User: The target is elongation factor 1-beta from Methanomicrobiaceae. The site combines nonpolar side chains on its strands with acidic groups nearby, so a binder has to cover a greasy surface without stranding charges away from water. How does an antibody Fv cope with that?

Target: MGDVAVIIKIMPTSPEVDLDALQALIKEKLPGTQDLVVEPIGFGLSSLKAAIVVPDAEGSTEEAEATLRGLEGVESAEIVSVTLT

Starting Fv: VH: QVQLQQSGPRLVRPSQTLSLTCAISGDSITTRYQVWSWIRQSPSRGLEWLGRTIYYRRWYNDYAVSVKSRITVNPDTSRNQFTLQLNSVTPEDTALYYCARQQDTPSALFAYYIDYWGQGTLVTVSS VL: QSALTQPASVSGSPGQSITISCTGTSSDVSRLDDVNWYQQHPDKAPKVLLYEVSKRPSGVSSRFSGSKSGNTASLTISGLQAEDQADYHCSSYGSSEPWVFGGGTKLTVL

Computed backbone of the complex, before any changes:
Amino acid sequence: MGDVAVIIKIMPTSPEVDLDALQALIKEKLPGTQDLVVEPIGFGLSSLKAAIVVPDAEGSTEEAEATLRGLEGVESAEIVSVTLT
Amino acid sequence: QVQLQQSGPRLVRPSQTLSLTCAISGDSITTRYQVWSWIRQSPSRGLEWLGRTIYYRRWYNDYAVSVKSRITVNPDTSRNQFTLQLNSVTPEDTALYYCARQQDTPSALFAYYIDYWGQGTLVTVSS
Amino acid sequence: QSALTQPASVSGSPGQSITISCTGTSSDVSRLDDVNWYQQHPDKAPKVLLYEVSKRPSGVSSRFSGSKSGNTASLTISGLQAEDQADYHCSSYGSSEPWVFGGGTKLTVL
Repeated sequence: MGDVAVIIKIMPTSPEVDLDALQALIKEKLPGTQDLVVEPIGFGLSSLKAAIVVPDAEGSTEEAEATLRGLEGVESAEIVSVTLT
Repeated sequence: QVQLQQSGPRLVRPSQTLSLTCAISGDSITTRYQVWSWIRQSPSRGLEWLGRTIYYRRWYNDYAVSVKSRITVNPDTSRNQFTLQLNSVTPEDTALYYCARQQDTPSALFAYYIDYWGQGTLVTVSS
Repeated sequence: QSALTQPASVSGSPGQSITISCTGTSSDVSRLDDVNWYQQHPDKAPKVLLYEVSKRPSGVSSRFSGSKSGNTASLTISGLQAEDQADYHCSSYGSSEPWVFGGGTKLTVL
């Protein structure tokens, strides 16, 4: 079986969250992270969009999502797409 | 060959819900790595992406920030179609609405393009 | 105002080459590596011409080419023909939205 890339939109809990530290934590907890983009949304707020490679298997995308939701500084994490690797 | 055929009302009153349907032939809405989108076009705003849905074991959605509080894109596997629902419309929602298939590519995080468009539905929001 | 700026109009004569620019105007545009170009004739849906700056889908004439330099992507149409008279839209990944479109350029063939 192959892999897929799950695209997850991540909202920090506040503008004071250290986004560099959060990005490092994401890469540590999800080693399959291929790309992380900080997306300014205005008024000092930013979101992150992550492309994370996971096995093409039942539950693997949801496991990645759940891991991100559990991180300090994350208000929400939501799968927005799944794409080829 | 893939065709996207749109249907829905062309006049909607302010504060009501705009609903449009896109019927797919020549492809399945659950085809892996295909992305099904709604885009609108107006003289004042040009082309605007509104939202999309994709099937991978379950449905995933993404919506433009400007409409996220009011929009739903609903897939219907049994009819091989997807719908746009935009609540609480105002005259600023008057536009030519397109459904579309985005071609997914493996080479970049956001490297998509639209390879098939519906015929367009001009929706007027007016009293 | 779009985060991608295109000239409102350009014109050229049959047989000439023309170039339409698409410039990121703010920090709201994160990169131009994924610029797409769409052609739209009057009363018709857009049609993709180029993706990922310079890649052409099957069936698109080699007269259409793309490039980028710095914060500007360019669509070049060589051997201009009357049927090229249309609106041209660029799109790219946006800072807050997956897709941002330029304001469009009307090409007139004189």

Advisor: Structures and outcomes here are computed, not measured: each effect reflects how a model rates one predicted interface against another. Binder residues carry H: or L: for the heavy or light chain, target residues have no prefix, and numbering is sequential along each chain.

At the start, H:Y33, H:Y56, H:Y60 and H:F110 lay their rings on the strands. H:R32 and H:R57 form salt bridges with D56, and H:R58 pairs with E62. Each candidate is compared with the parent, the best design so far.

User: What happens with H:Y56L and H:Y60L in CDR-H2, together with L:R31Y in CDR-L1 and L:G94R in CDR-L3?

Advisor: The set is predicted to be harmless, and without a gain the parent stays. H:Y56 originally covers V4 and V82 and hydrogen-bonds to D56, while H:Y60 bonds to T61 and E62. The candidate docks differently, with H:L56 on M11 and H:L60 on P15, F43 and L45, and neither new light-chain residue makes a lasting contact. That says little about whether leucines suit the original site.

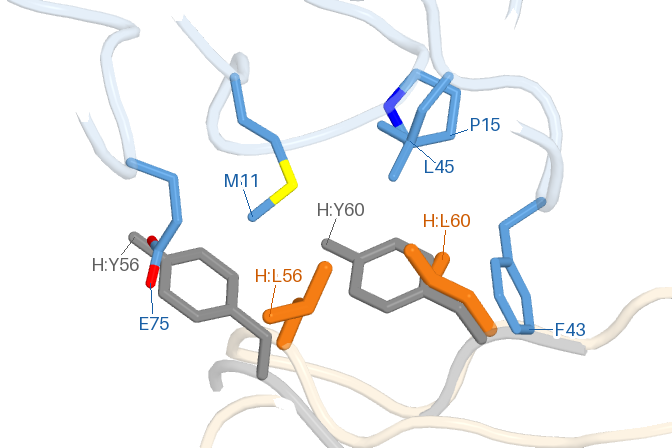
H:Y60L and H:Y56L near M11, P15, F43 and L45, with the old binder laid onto the new pose, old side chains gray, new ones orange and target residues blue. Here and below, any dashes link polar atoms that lie close in one sampled model; some don't hold up in repeat predictions, and the text doesn't count them.

User: What about H:Y33F in CDR-H1?

Advisor: It is predicted to be harmless and is not kept. Phenylalanine rests on V4, T83 and L84 as tyrosine does, and also reaches V82. The hydroxyl appears dispensable on this largely nonpolar patch.

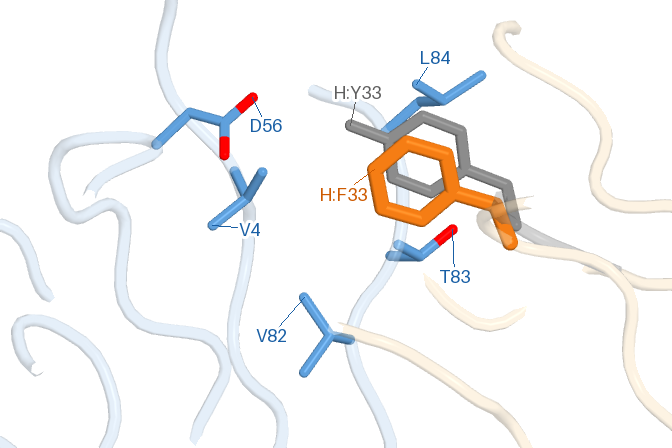
H:Y33F beside V4, V82, T83 and L84.

User: And L:Y93S in CDR-L3?

Advisor: This replacement is predicted to be harmful, so the parent stands. Tyrosine lies against V37 and hydrogen-bonds to E39. Serine does neither, probably because it is too short to reach.

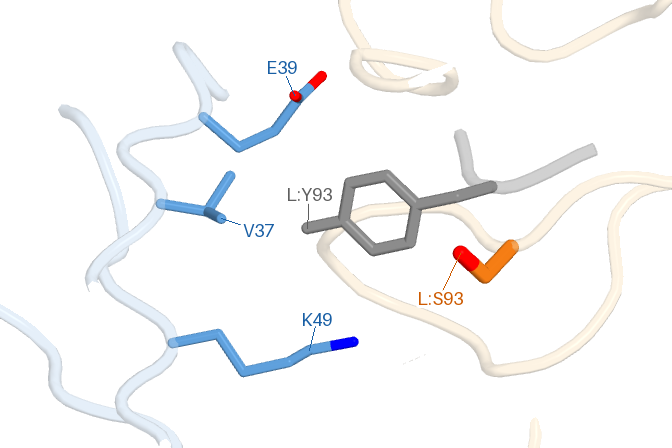
L:Y93S with V37, E39 and K49.

User: Suppose H:Y33F comes with L:S95D, L:S96N and L:W99F in CDR-L3.

Advisor: Together they are predicted to be helpful, and this candidate becomes the parent. Where L:S96 only grazes P40, L:N96 hydrogen-bonds through its backbone to K9 and E39, and also bonds to S47 and the backbone of P40. H:F33 again adds V82, L:F99 stays off the target, and L:D95 sits near the like charge of E39. The asparagine's polar network is a plausible source of the gain, but this candidate cannot separate the four replacements.

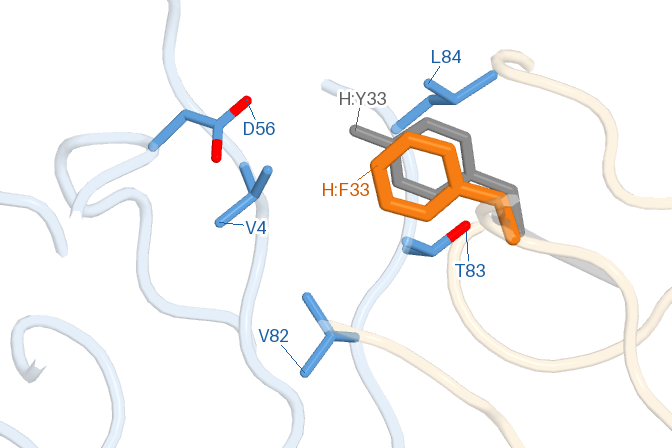
H:Y33F against V4, V82, T83 and L84.

User: How does H:R57F in CDR-H2 fare?

Advisor: The prediction is that it is harmless, and the parent keeps arginine. The salt bridge and backbone hydrogen bond with D56 disappear, but the ring still lies on A57 and E58. H:Y56 gains a bond to the A57 backbone, and H:F110 adds D35 and A50. The preserved packing and these gains may offset the lost charge.

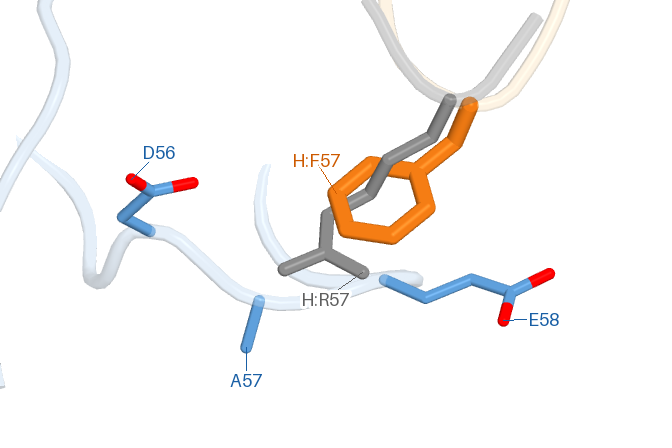
H:R57F next to D56, A57 and E58.

User: What does H:I54Y do in the same loop?

Advisor: It is predicted to be severely harmful and is dropped. Isoleucine sits against S81, whereas with tyrosine the Fv has no reliable placement, so there are no new contacts to read. A long, rigid ring may not fit so close to the strand.

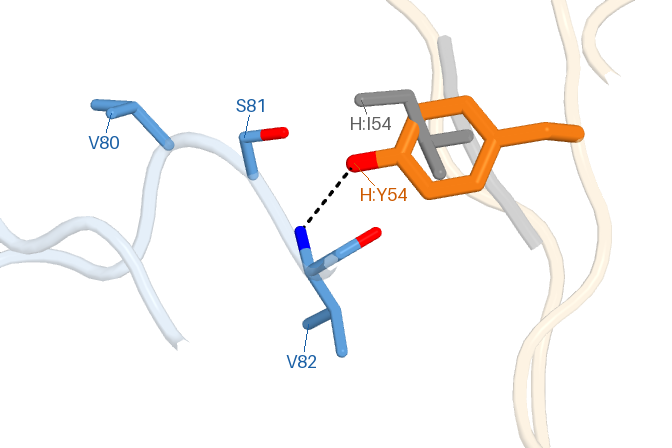
H:I54Y by V80, S81 and V82.

User: And H:Y56V, two positions along?

Advisor: That is also predicted to be very harmful, leaving the parent in place. Tyrosine spans V4, D56, T61 and V82 and hydrogen-bonds to D56. The valine candidate yields no trustworthy complex, plausibly because a short nonpolar branch supplies neither the reach nor the polar group.

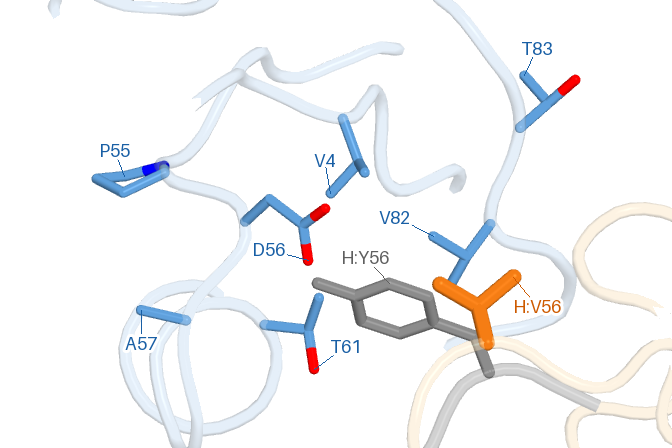
H:Y56V laid onto the earlier design's pose, near V4, D56, T61 and V82.

User: What comes of H:Q102M in CDR-H3?

Advisor: Methionine is predicted to be helpful and is carried forward. Neither residue holds a contact with the target. Elsewhere H:F110 gains A51 and H:Y60 loses V82, which does not clearly explain the improvement.

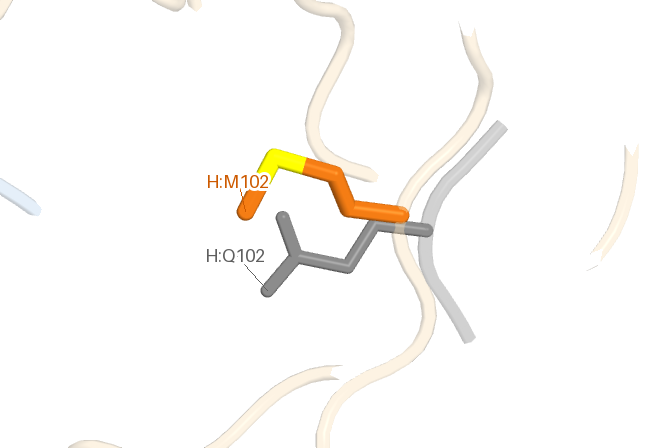
H:Q102M, with no target residue close enough to draw.

User: Take H:R32M in CDR-H1 along with H:R57S, H:Y60D and L:D95E.

Advisor: This combination is predicted to be highly harmful and is discarded. In the parent, both arginines pair with D56, H:Y60 bonds to T61 and E62, and L:D95 lies near E39. The candidate cannot be placed with confidence. Removing positive charges while adding a negative one probably suits this acidic surface poorly, though no single replacement can be blamed.

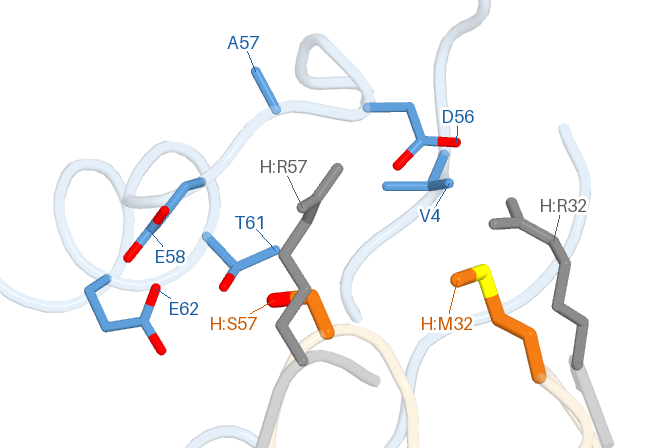
H:R57S and H:R32M laid onto the earlier design's pose, near D56, A57, E58 and E62.

User: What about H:R57K alone?

Advisor: It is predicted to be strongly harmful, so arginine stays. Lysine keeps the salt bridge with D56 but loses the bond to its backbone and the packing on A57 and E58. New contacts from H:R52 and H:Y60 do not rescue it. Since phenylalanine keeps that packing and is tolerated, a broad, flat group against this loop may matter more than charge.

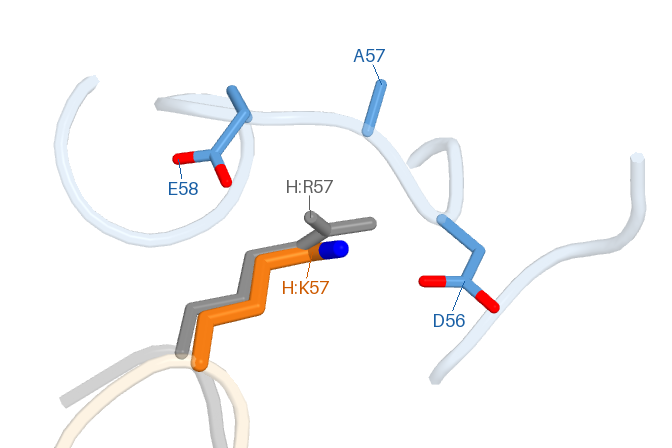
H:R57K beside D56, A57 and E58.

User: How about H:F33Y and L:Y93S, with H:Y112F in CDR-H3 and L:P57A in CDR-L2?

Advisor: The group is predicted to be very harmful and is not adopted. H:F112 cannot make the hydrogen bond that H:Y112 offers S81. H:Y33 keeps the same packing, and neither light-chain position engages the target before or after. L:N96 also loses S47, and H:F110 shifts from K49 toward A5 and V6. The lost hydrogen bonds may contribute, but the cause is not isolated.

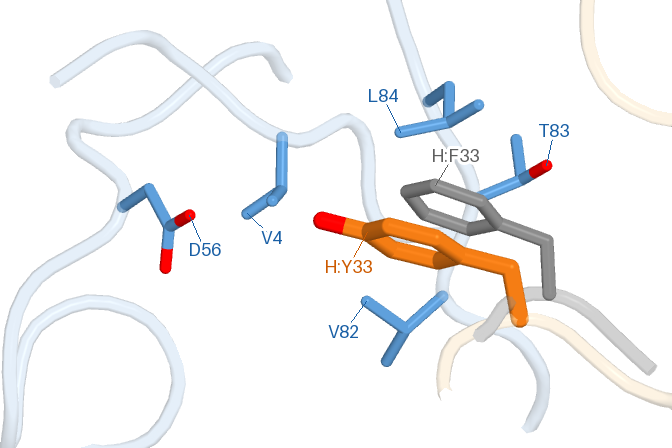
H:F33Y with V4, V82, T83 and L84.

User: And H:T31S, H:R32N and H:F33Y in CDR-H1, plus L:N96S?

Advisor: A severely harmful effect is predicted, and the parent is unchanged. H:N32 gives up the salt bridge with D56, while L:S96 loses the bonds to E39 and S47 and only skims the surface. H:S31 stays out of contact and H:Y33 packs as before, so suspicion falls on the two polar losses.

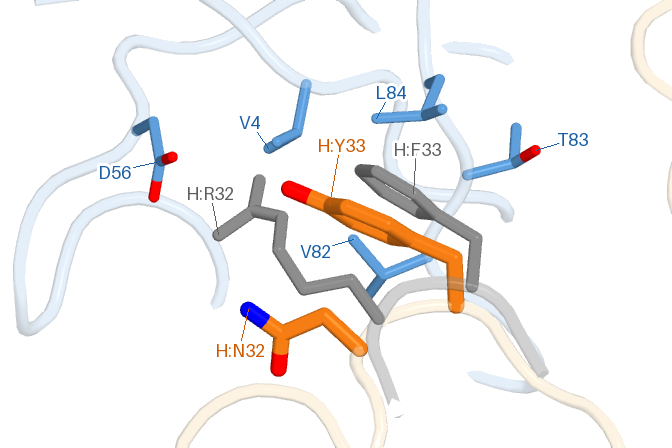
H:F33Y and H:R32N near V4, D56, V82 and L84.

User: What does L:N96S do by itself?

Advisor: Alone it is predicted to be harmful, so asparagine is retained. The bonds to E39 and S47 give way to a glancing touch on E39, although L:Y93 regains its own bond there. The longer amide seems to hold this loop against the target better, which could account for part of the previous loss.

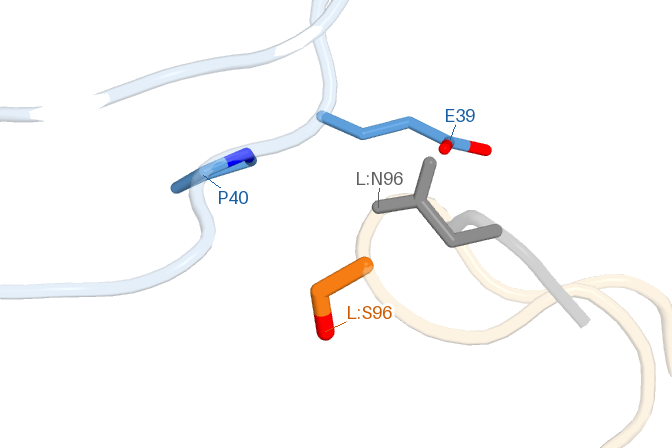
L:N96S near E39 and P40, with the old binder laid onto the new pose.

User: Consider H:V35K in CDR-H1 with H:I54H, H:Y56H and H:R58K in CDR-H2.

Advisor: These are predicted to be harmless as a set, and none is carried forward. H:K35 and H:H54 turn marginal contacts into hydrogen bonds with the V82 backbone. H:H56 keeps the D56 bond and V82 packing but lets go of V4 and T61, and H:K58 still pairs with E62. Gains may balance losses, which include the bond from H:Y60 to E62.

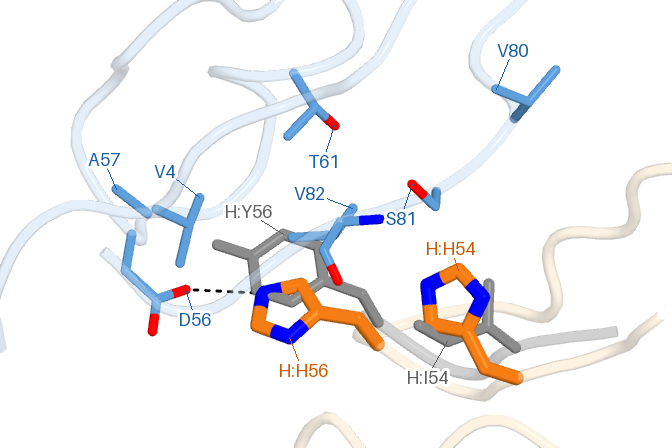
H:Y56H and H:I54H among D56, T61, S81 and V82.

User: What is the effect of H:F110L in CDR-H3?

Advisor: Leucine is predicted to be harmful, and phenylalanine remains. The ring spreads over I7, D35, V37, K49 and A51, while leucine reaches only I7 and K49. This patch seems to need breadth as well as nonpolar character.

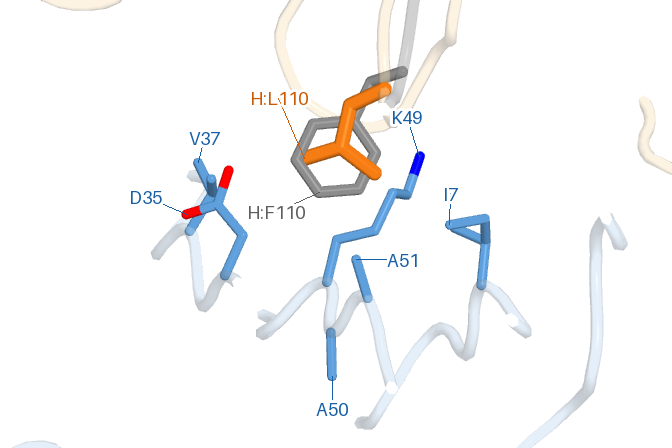
H:F110L over I7, D35, V37, K49 and A51.

User: And L:Y93S alone, on the present parent?

Advisor: Here it is predicted to be helpful, giving a new parent. Unlike in the starting design, this tyrosine has no stable contact to lose, and serine makes none either. H:R52 gains a bond to S81, and H:I54 and H:Y60 settle on V82, while polar links to the D56 backbone, E62 and E78 lapse. The smaller residue may let the heavy chain seat differently, so a replacement's value can depend on its background.

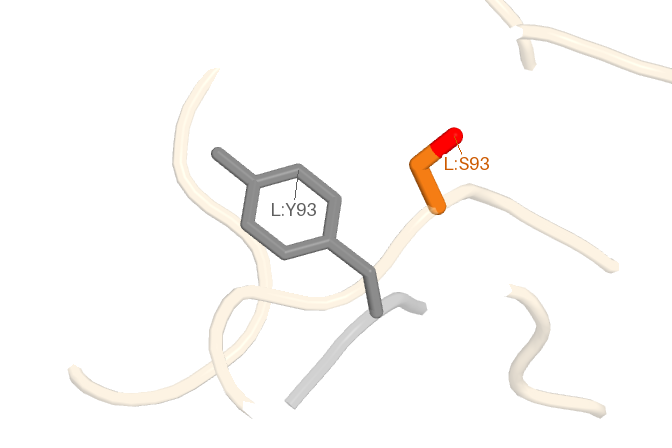
L:Y93S, with no target residue near enough to show.

User: How does H:R32N do on its own?

Advisor: It is predicted to be harmless, and the parent stays. The salt bridge with D56 vanishes and asparagine makes no lasting contact. That bridge appears expendable here, perhaps because H:Y56 and H:R57 also engage D56.

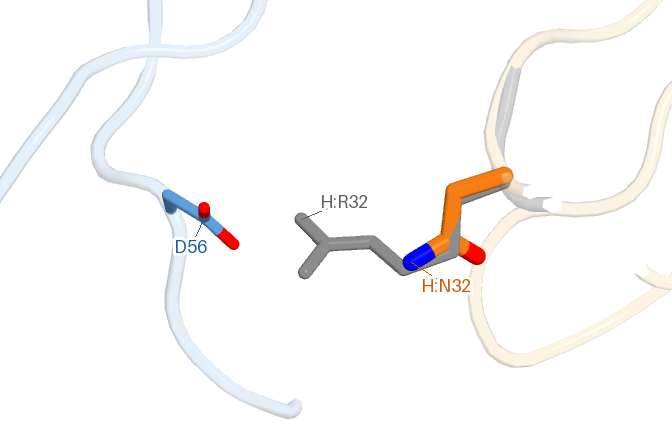
H:R32N and the target's D56.

User: What about H:F33Y, H:V35I, H:I54L and L:F99L together?

Advisor: The predicted effect is harmless, with no gain to carry forward. H:Y33 keeps V4, T83 and L84 but not V82, and H:L54 covers S81 and V82 as isoleucine does. H:I35 now brushes S81, and L:L99 remains off the target. These conservative replacements seem to preserve most of the packing.

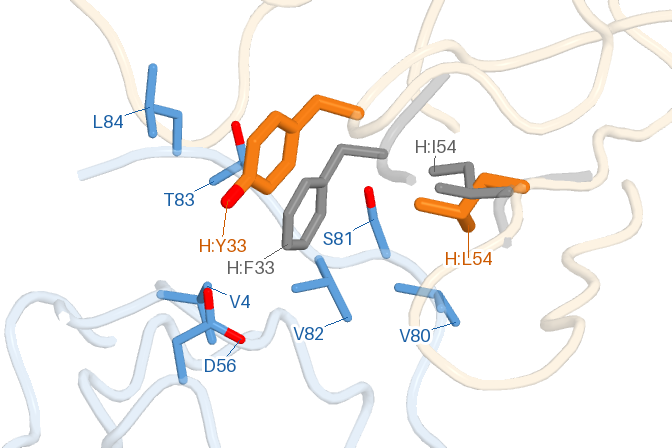
H:F33Y and H:I54L beside V4, S81, V82, T83 and L84.

User: Which design comes out best overall?

Advisor: The one carrying H:Y33F, H:Q102M, L:Y93S, L:S95D, L:S96N and L:W99F. It is predicted to be far better than the start, with a confidently modelled interface.

Final Fv: VH: QVQLQQSGPRLVRPSQTLSLTCAISGDSITTRFQVWSWIRQSPSRGLEWLGRTIYYRRWYNDYAVSVKSRITVNPDTSRNQFTLQLNSVTPEDTALYYCARMQDTPSALFAYYIDYWGQGTLVTVSS VL: QSALTQPASVSGSPGQSITISCTGTSSDVSRLDDVNWYQQHPDKAPKVLLYEVSKRPSGVSSRFSGSKSGNTASLTISGLQAEDQADYHCSSSGDNEPFVFGGGTKLTVL

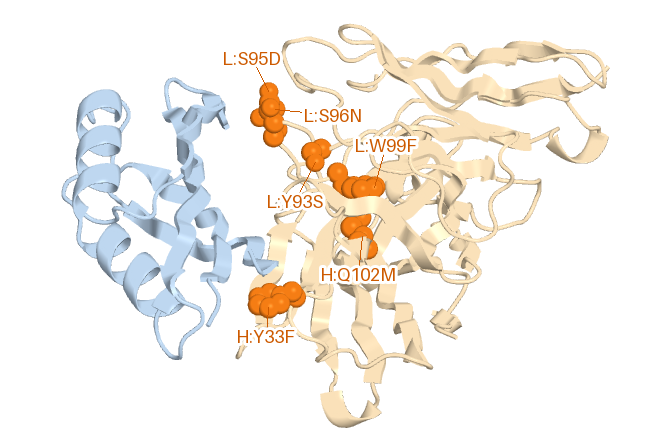
The whole final complex, with the target pale blue, the binder pale orange and side chains that differ from the start as orange spheres.

User: So what does this target want from a binder?

Advisor: The predictions favor broad rings on the strands. H:F33 covers V4 and V82 through L84, where tyrosine also serves, and H:Y60 lies on I79 and V82 while bonding to T61. H:F110 does better than leucine, though its footprint moves, ending on A5 through I7 and S81 through T83. In this pose H:Y56 seems to need a ring that can hydrogen-bond to D56, and H:I54 a moderate size. Histidine at either position, or leucine at the latter, is tolerated in combinations.

At the acidic loop, they favor a flat group against A57 and E58, as H:R57 or phenylalanine provides, while the H:R32 salt bridge is optional. L:N96 is preferred over serine, although its bonds to E39 and S47 are not among the final contacts. H:M102 and L:S93 appear to help indirectly, the serine only once the tyrosine it replaces has disengaged.

The replacements predicted to be worth avoiding are H:I54Y, H:Y56V, H:R57K, H:F110L and L:N96S, along with combinations that strip several polar contacts or make the binder markedly more negative opposite D56 and E62.